Changes to a nanobody against a bacterial baseplate protein

Target, a bacterial baseplate protein: MEDFLGRGLAHPLRLDPEDERLQLVSGEESIAQSIRLILKTRPGERITRPDFGCAVEDLLFGPLNTVTLSRMENRVKEALRRFEPRILVEEVTARVRGAGGCVLVEVVYRIRRTNSRHNLVYPFYLEER

Starting nanobody (VHH), numbered sequentially: QVQLVESGGGLVQAGGSLRLSCAASGRTDDINDVGWFRQAPGKEREIVGAINVFSGKTYYADSVRGRVTISRDYAQNTVYLQMNSLKPEDTAVYYCAAVLYSPFDLSQYPSGVAYWGQGTQVTVSS

In silico complex, binder last:
């Protein structure tokens, strides 16, 4: 990129604003999809990458108290820090949703390249296979 | 592929109320928020508000705060925009949008929007 832009100041490069905007949106979508993939994947599910994923399954089958939820928050942070280097994880909050068999995990993250702050809510269903 | 269909638009007198619906179908698993947007003639499309589909938390633009409510019917996979105390300046095409991640600030919209509905016309007469 810099070599392309730095060559020949007499011919300033004109990037198509739509192309640059489309590239930025694609990057943000790619990051959101990556976060969901990491959280949805249990370690061992991907034969070629057995360490990949987020190890929360054992906590979901146990008691869902403040200690367990805090442990889930930490495991989510660790997985995202390890497998999604394009972000800074700012906050992870886990809570049980109502009567209904689901732990909601809210991830607040910042994209390192753009410094833009985003939020994503992911449900861990207790009976999801 | 997600499909979004708005309904409930129409003509209403100033001071009246209108309820818009957004029905979502297809692969909705990756949708984080549903947003409502509007575009008046000659103006840019602007956010009205959004709801997180998992938590039910809602966000509203200042221009409509106190006059609109966004809600979700979990059983029917439908999001509603209830608009009260309508003014002629609310006249616009209203769109629902599926959003893959929530921007932290409403001014960041339409960032994260992956799918748009076709729009429904709301016209408020004086």
């Amino acid at each position: 990129m810099e070599d392309f832009l730095g060559r020949g100041l007499a011919h300033p490069l004109r990037l198509d604003p739509e192309d640059e905007r489309l590239q930025l949106v694609s990057g943000e979508e790619s990051i959101a999809q990556s976060i969901r993939l990491i959280l949805k994947t249990r370690p061992g599910e991907r034969i070629t990458r057995p360490d990949f994923g987020c190890a929360v399954e054992d906590l979901l089958f146990g008691p869902l108290n403040t200690v367990t939820l805090s442990r889930m928050e930490n495991r989510v942070k660790e997985a995202l820090r390890r497998f999604e280097p394009r972000i800074l994880v700012e906050e992870v909050t886990a809570r049980v949703r109502g009567a209904g068999g689901c732990v909601l995990v809210e991830v607040v993250y910042r994209i390192r390249r753009t410094n833009s702050r985003h939020n994503l809510v992911y449900p861990f269903y207790l009976e999801e296979r | 592929q997600v499909q979004l269909v708005e309904s409930g638009g129409g003509l209403v007198q100033a001071g009246g109320s209108l309820r818009l619906s957004c029905a979502a179908s297809g692969r909705t698993d990756d949708i984080n928020d549903v947003g409502w947007f509007r575009q008046a003639p000659g103006k840019e499309r602007e956010i009205v508000g959004a709801i997180n589909v998992f938590s039910g938390k809602t966000y509203y633009a200042d221009s409509v705060r106190g006059r609109v409510t966004i809600s979700r019917d979990y059983a029917q996979n439908t999001v509603y925009l209830q608009m009260n105390s309508l003014k002629p300046e609310d006249t616009a095409v209203y769109y629902c949008a599926a959003v893959l991640y929530s921007p932290f600030d409403l001014s960041q919209y339409p960032s994260g929007v992956a799918y748009w509905g076709q729009g429904t016309q709301v016209t408020v007469s004086s």

All structures and binding effects described here were computed, and experiments might show something different.

1. The first variant applied D30F/Y101H/S111R to the starting parent. D30 in CDR1 had rested on target R36 and hydrogen-bonded to it through the backbone. In CDR3, Y101 had lain against target E28, A32 and H118, and both Y101 and S111 had hydrogen-bonded to E28. The combination was predicted to be deleterious. No reliable binding pose emerged, so the loss could not be traced to any one change.

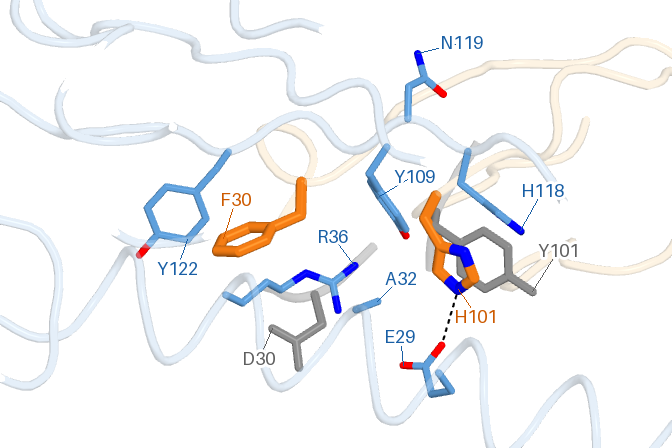
Y101H and D30F near target E29, A32, R36 and Y122, with old side chains in gray, new ones in orange and target residues in blue. Here and below, any dashes link polar atoms that lie close in one sampled model; the text goes by what most predictions agree on, which may be fewer bonds.

2. N52R/F54Y/S102R altered residues facing a target strand. In CDR2, N52 had touched target V121, and F54 had covered L104, V121 and P123. In CDR3, S102 had paired backbone to backbone with target N119. Predicted affinity was far lower, and the nanobody could not be placed with confidence. Two long, charged arginines may have been hard to fit where small residues had sat.

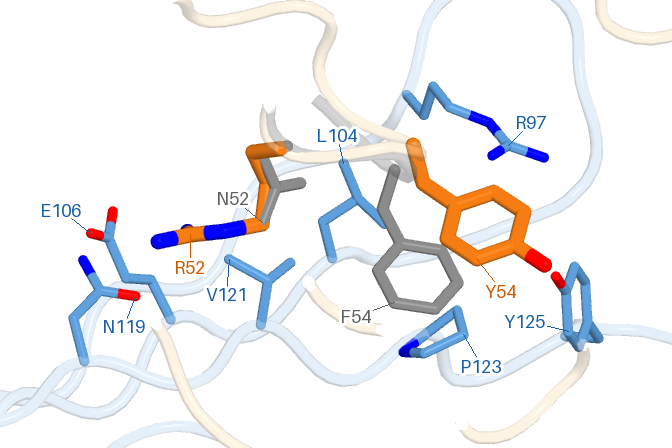
F54Y and N52R overlaid on the parent's pose, near target L104, E106, V121 and P123.

3. In N32D/F54Y/L100F, the same change at F54 came with replacements of CDR1 N32, which had hydrogen-bonded to the backbone of target V121, and CDR3 L100, which had contacted target E29 and R36. The variant ranked far lower. Its pose was uncertain, but one possible cause was that aspartate cannot donate a side-chain hydrogen bond as asparagine can.

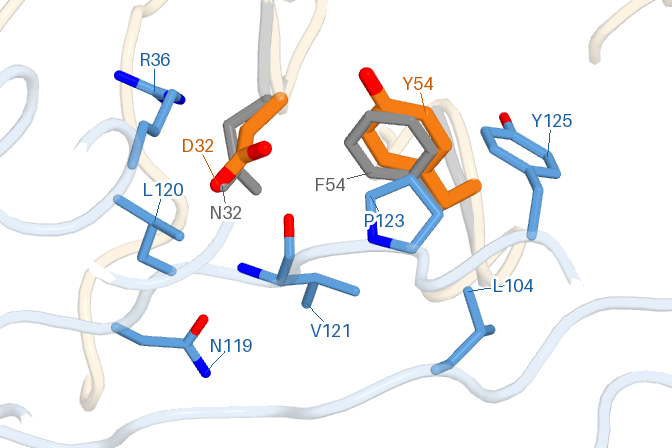
F54Y and N32D overlaid on the parent's pose, near target L104, N119, V121 and P123.

4. N52T alone replaced the CDR2 asparagine that had leaned on target V121. This was predicted to be harmful, and no dependable complex was obtained. Threonine is shorter and branches close to the backbone, which may have suited this loop position poorly.

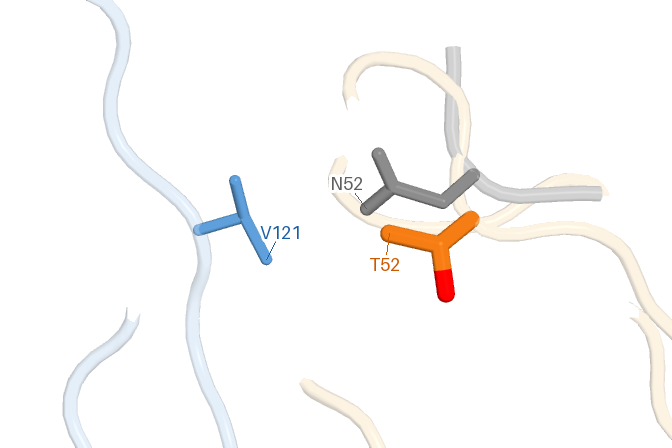
N52T beside target V121.

5. D30I put a hydrophobic side chain in place of the CDR1 aspartate lying against target R36. The change was predicted to be neutral and was not kept. I30 retained the backbone hydrogen bond to R36 but not the packing, and binder S111 lost its bond to target E28. The negative charge at position 30 was apparently dispensable.

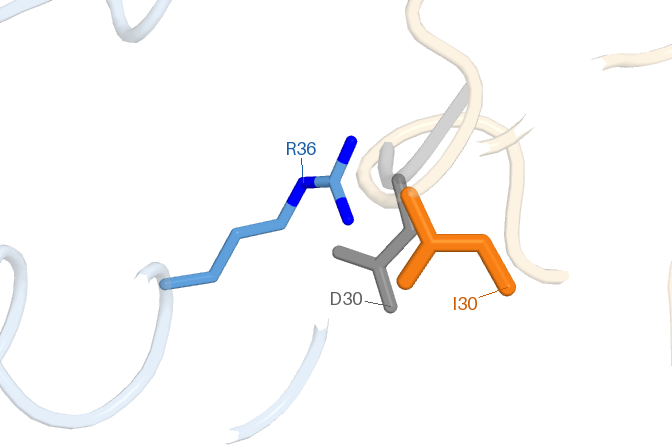
D30I beside target R36.

6. S55D/S102Q/F104R changed a CDR2 serine that had only grazed target R95 and L104, along with two CDR3 residues. S102 and F104 had paired with the backbone of target N119 and R117, respectively, and F104 had also rested on V108 and R117. The result was a large predicted loss, with no credible pose. Swapping an aromatic ring for a positive charge beside target R117 plausibly contributed.

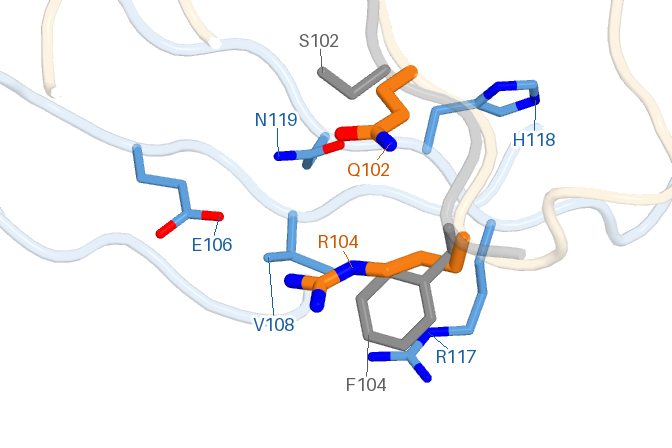
F104R and S102Q near target V108, R117, H118 and N119.

7. N32Y/L100P/Y101R replaced three hydrogen-bonding residues: N32 had bonded to target V121, the L100 backbone to target R36, and Y101 to target E28. The variant was predicted to be strongly deleterious, so the starting design remained the parent. Its binding geometry was unresolved. Proline may have distorted CDR3, or tyrosine may have been too bulky at position 32.

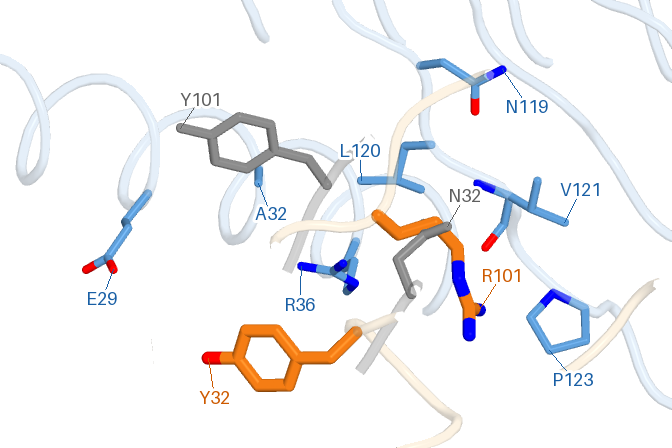
Y101R and N32Y overlaid on the parent's pose, near target E29, A32, R36 and V121.

8. D30F/D33M/Y101H changed the residue on target R36 (D30), a CDR1 aspartate with no consistent target contact (D33), and the tyrosine on target E28, A32 and H118 (Y101). It ranked higher and became the parent. The pose shifted: F30 settled on target Y122 and P123, while H101 hydrogen-bonded to target E29 and lay against E28, A32 and L120. Binder D29 gained a salt bridge to target R97, a hydrogen bond to Y125 and contact with P123. In exchange, target V121 lost its hydrogen bond from N32 and its contact with N52, and F54 left target P123. M33 merely brushed target N119. Since D30F/Y101H had ranked lower when paired with S111R, D33M may have helped indirectly by letting the loops rearrange, although it was never tested alone.

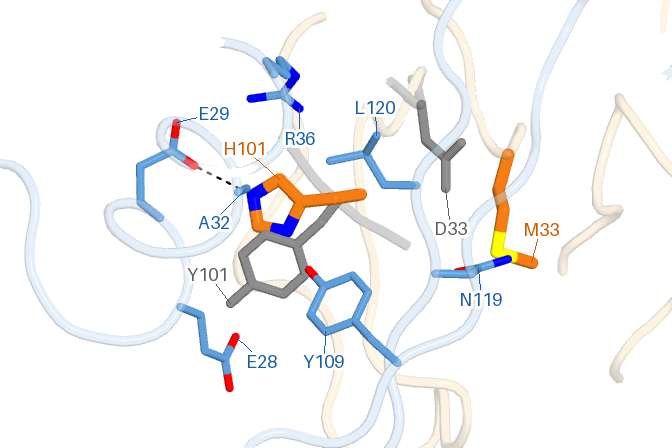
Y101H and D33M near target E28, E29, A32, N119 and L120.

9. L100Q/Y109F/S111R lay entirely in CDR3. L100 had made a backbone hydrogen bond to target R36, binder Y109 had no lasting target contact, and S111 had hydrogen-bonded to target E28. Predicted affinity was far higher, and all three changes were carried forward. R111 formed a salt bridge with E28, whereas Q100 only skimmed target R36, L120 and V121, and F109 still made no regular contact. H101 no longer pressed on E28, and S102 lost a hydrogen bond to target N119. Pairing arginine with that acidic helix residue was the likeliest benefit, but it was not isolated.

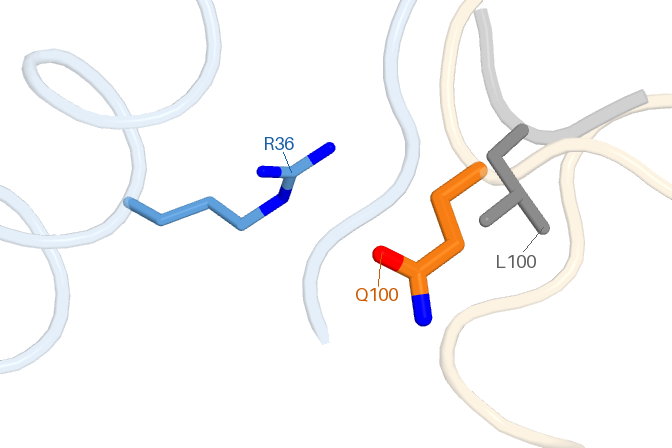
L100Q beside target R36.

10. T28A/D29E/F54L involved CDR1 and CDR2. T28 had lightly touched target R97, while D29 had formed the salt bridge to it and contacted L104, P123 and Y125. F54 had spread across target T93, R95, L104, E106 and V121. A large predicted loss followed. Binder E29 kept P123 and Y125 but lost R97 and L104, L54 reached only E106 and V121, and A28 had no stable contact. S102 regained its bond to target N119. The longer acid probably misplaced its charge, and leucine seemed too small to cover the target's strands as the ring had.

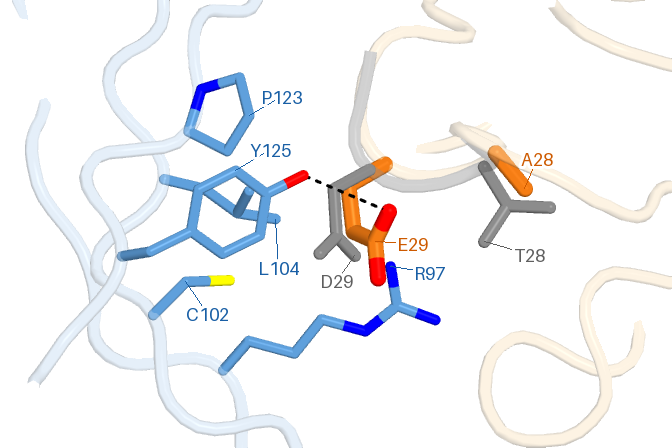
D29E and T28A near target R97, L104, P123 and Y125.

11. D29Y/F30S/N32E replaced three CDR1 residues: D29 had bridged to target R97, F30 had sat on target Y122 and P123, and N32 had touched target N119 and V121. This set was predicted to be very harmful and gave no trustworthy pose. Removing both the salt-bridging acid and the F30 ring could have accounted for that, as could placing a charge beside V121.

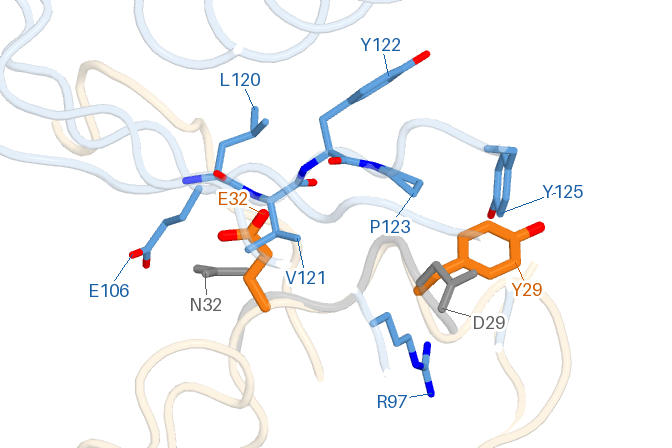
D29Y and N32E overlaid on the parent's pose, near target R97, V121, P123 and Y125.

12. N32V changed only the CDR1 asparagine resting on target N119 and V121. It was predicted to be beneficial and became the parent. V32 kept both contacts and added target L120. The asparagine had already lost its hydrogen bond when the pose shifted, so a compact nonpolar side chain probably suited this largely hydrophobic stretch of strand better.

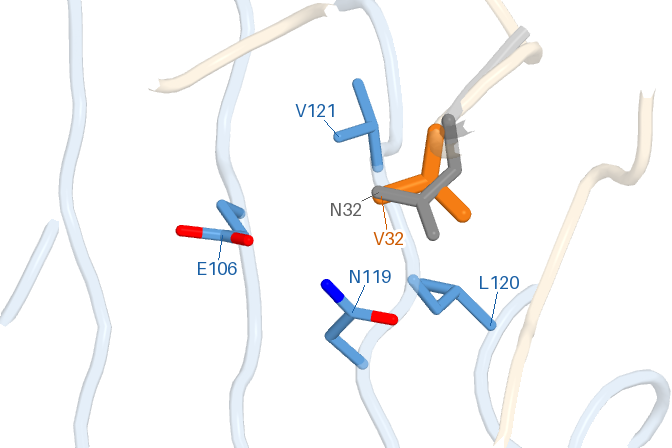
N32V near target E106, N119, L120 and V121.

13. P103I replaced the CDR3 proline lying against target H118. The variant ranked far below the parent and had no well-defined pose. P103 sat between S102 and F104, the residues paired with the target's backbone, so its rigid ring may have held the loop in the shape needed for that pairing.

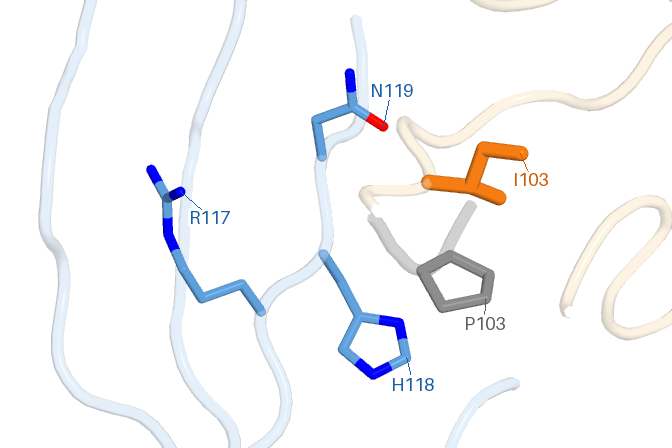
P103I overlaid on the parent's pose, near target R117, H118 and N119.

14. Q108D introduced an acid at a CDR3 position that had made no persistent target contact. Predicted affinity was about the same, and the parent was retained. D108 did form a salt bridge with target R21. Such a pair at the edge of an interface may gain little over leaving both charges in water.

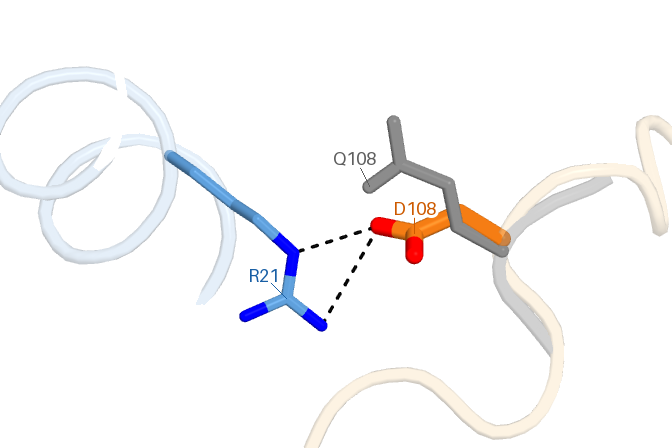
Q108D beside target R21.

15. F30I/N52T/Q108A changed the ring on target Y122 and P123, the CDR2 asparagine that by then hydrogen-bonded to target E106, and the unengaged Q108. The predicted loss was large, and the complex could not be modelled reliably. N52T was a suspect because it had ranked lower by itself in an earlier parent, though losing the F30 ring may also have mattered.

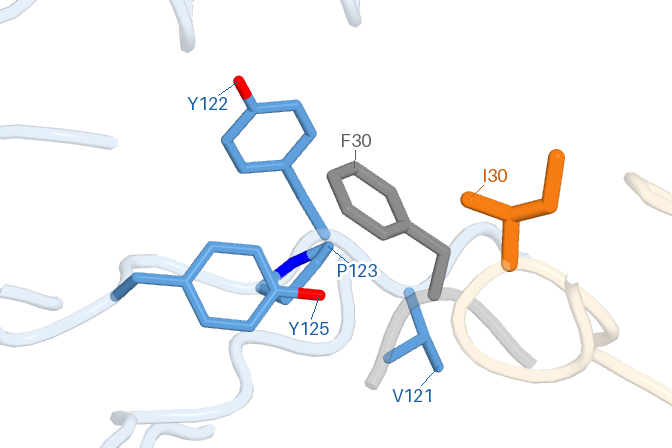
F30I near target V121, Y122, P123 and Y125.

16. F30Y/Q100S/F104L altered the same CDR1 ring and two CDR3 residues. Q100 had been in loose contact with target R36 and N119 to V121, and F104 had covered target V108, R117, H118 and N119. The combination was predicted to be harmless but no better, and was not kept. Y30 stayed on target Y122 and P123, and S100 hydrogen-bonded to R36. L104 lost V108 but kept the other contacts, including the backbone pairing with R117. Either each change was tolerated or their effects cancelled.

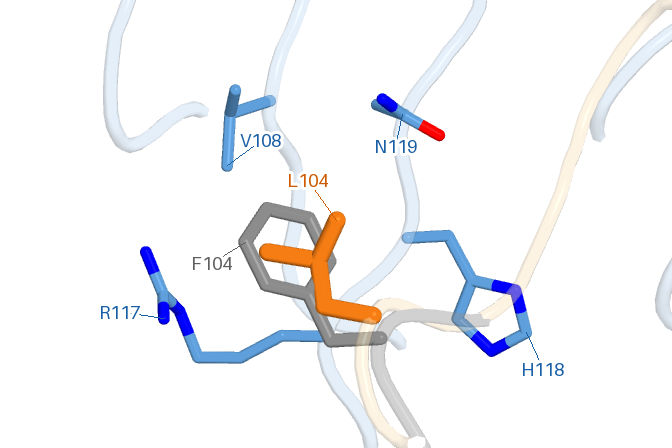
F104L near target V108, R117, H118 and N119.

The best design was variant 12, which carried D30F/N32V/D33M/L100Q/Y101H/Y109F/S111R. It ranked far higher than the starting nanobody, and its interface was predicted with confidence.

Final sequence: QVQLVESGGGLVQAGGSLRLSCAASGRTDFIVMVGWFRQAPGKEREIVGAINVFSGKTYYADSVRGRVTISRDYAQNTVYLQMNSLKPEDTAVYYCAAVQHSPFDLSQFPRGVAYWGQGTQVTVSS

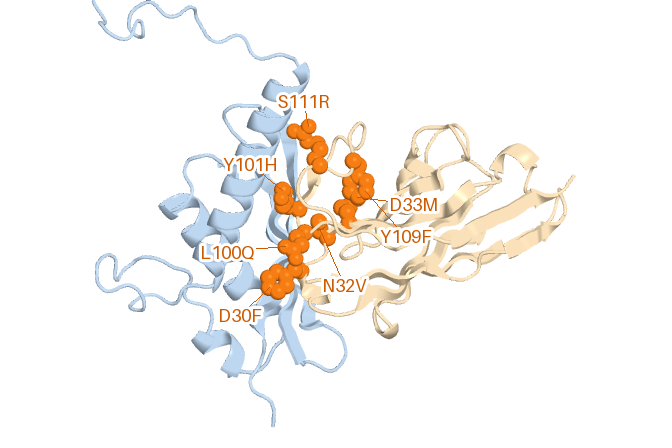
The final complex, with the target in pale blue, the nanobody in pale orange and the side chains that differ from the start as orange spheres.

For this target, the predictions favored a binder that followed the stretch from R117 to Y125. Binder S102 and F104 paired with its backbone, with proline between them, and position 104 accepted phenylalanine or, in one combination, leucine. Further along, the favored residues were a compact hydrophobe at binder position 32 and an aromatic ring at 30, against target Y122 and P123. Binder F54 covered the neighboring strands.

Around that core, the predictions favored well-placed polar partners: binder D29 for target R97 and Y125, N52 for target E106, H101 for target E29, and R111 for target E28. Framework Y74 and N77 also engaged target R97. Context mattered, since F30, H101 and R111 together ranked lower in the starting sequence and were kept only in designs containing M33. An extra salt bridge from position 108 brought no clear predicted gain.

The clearest changes to avoid were N52T and P103I, each predicted to be harmful alone. With less certainty, because they came in combinations, the predictions also disfavored replacing binder D29 or F54, placing bulky or acidic residues at 32, lengthening the side chain at 102, and putting a positive charge at 104.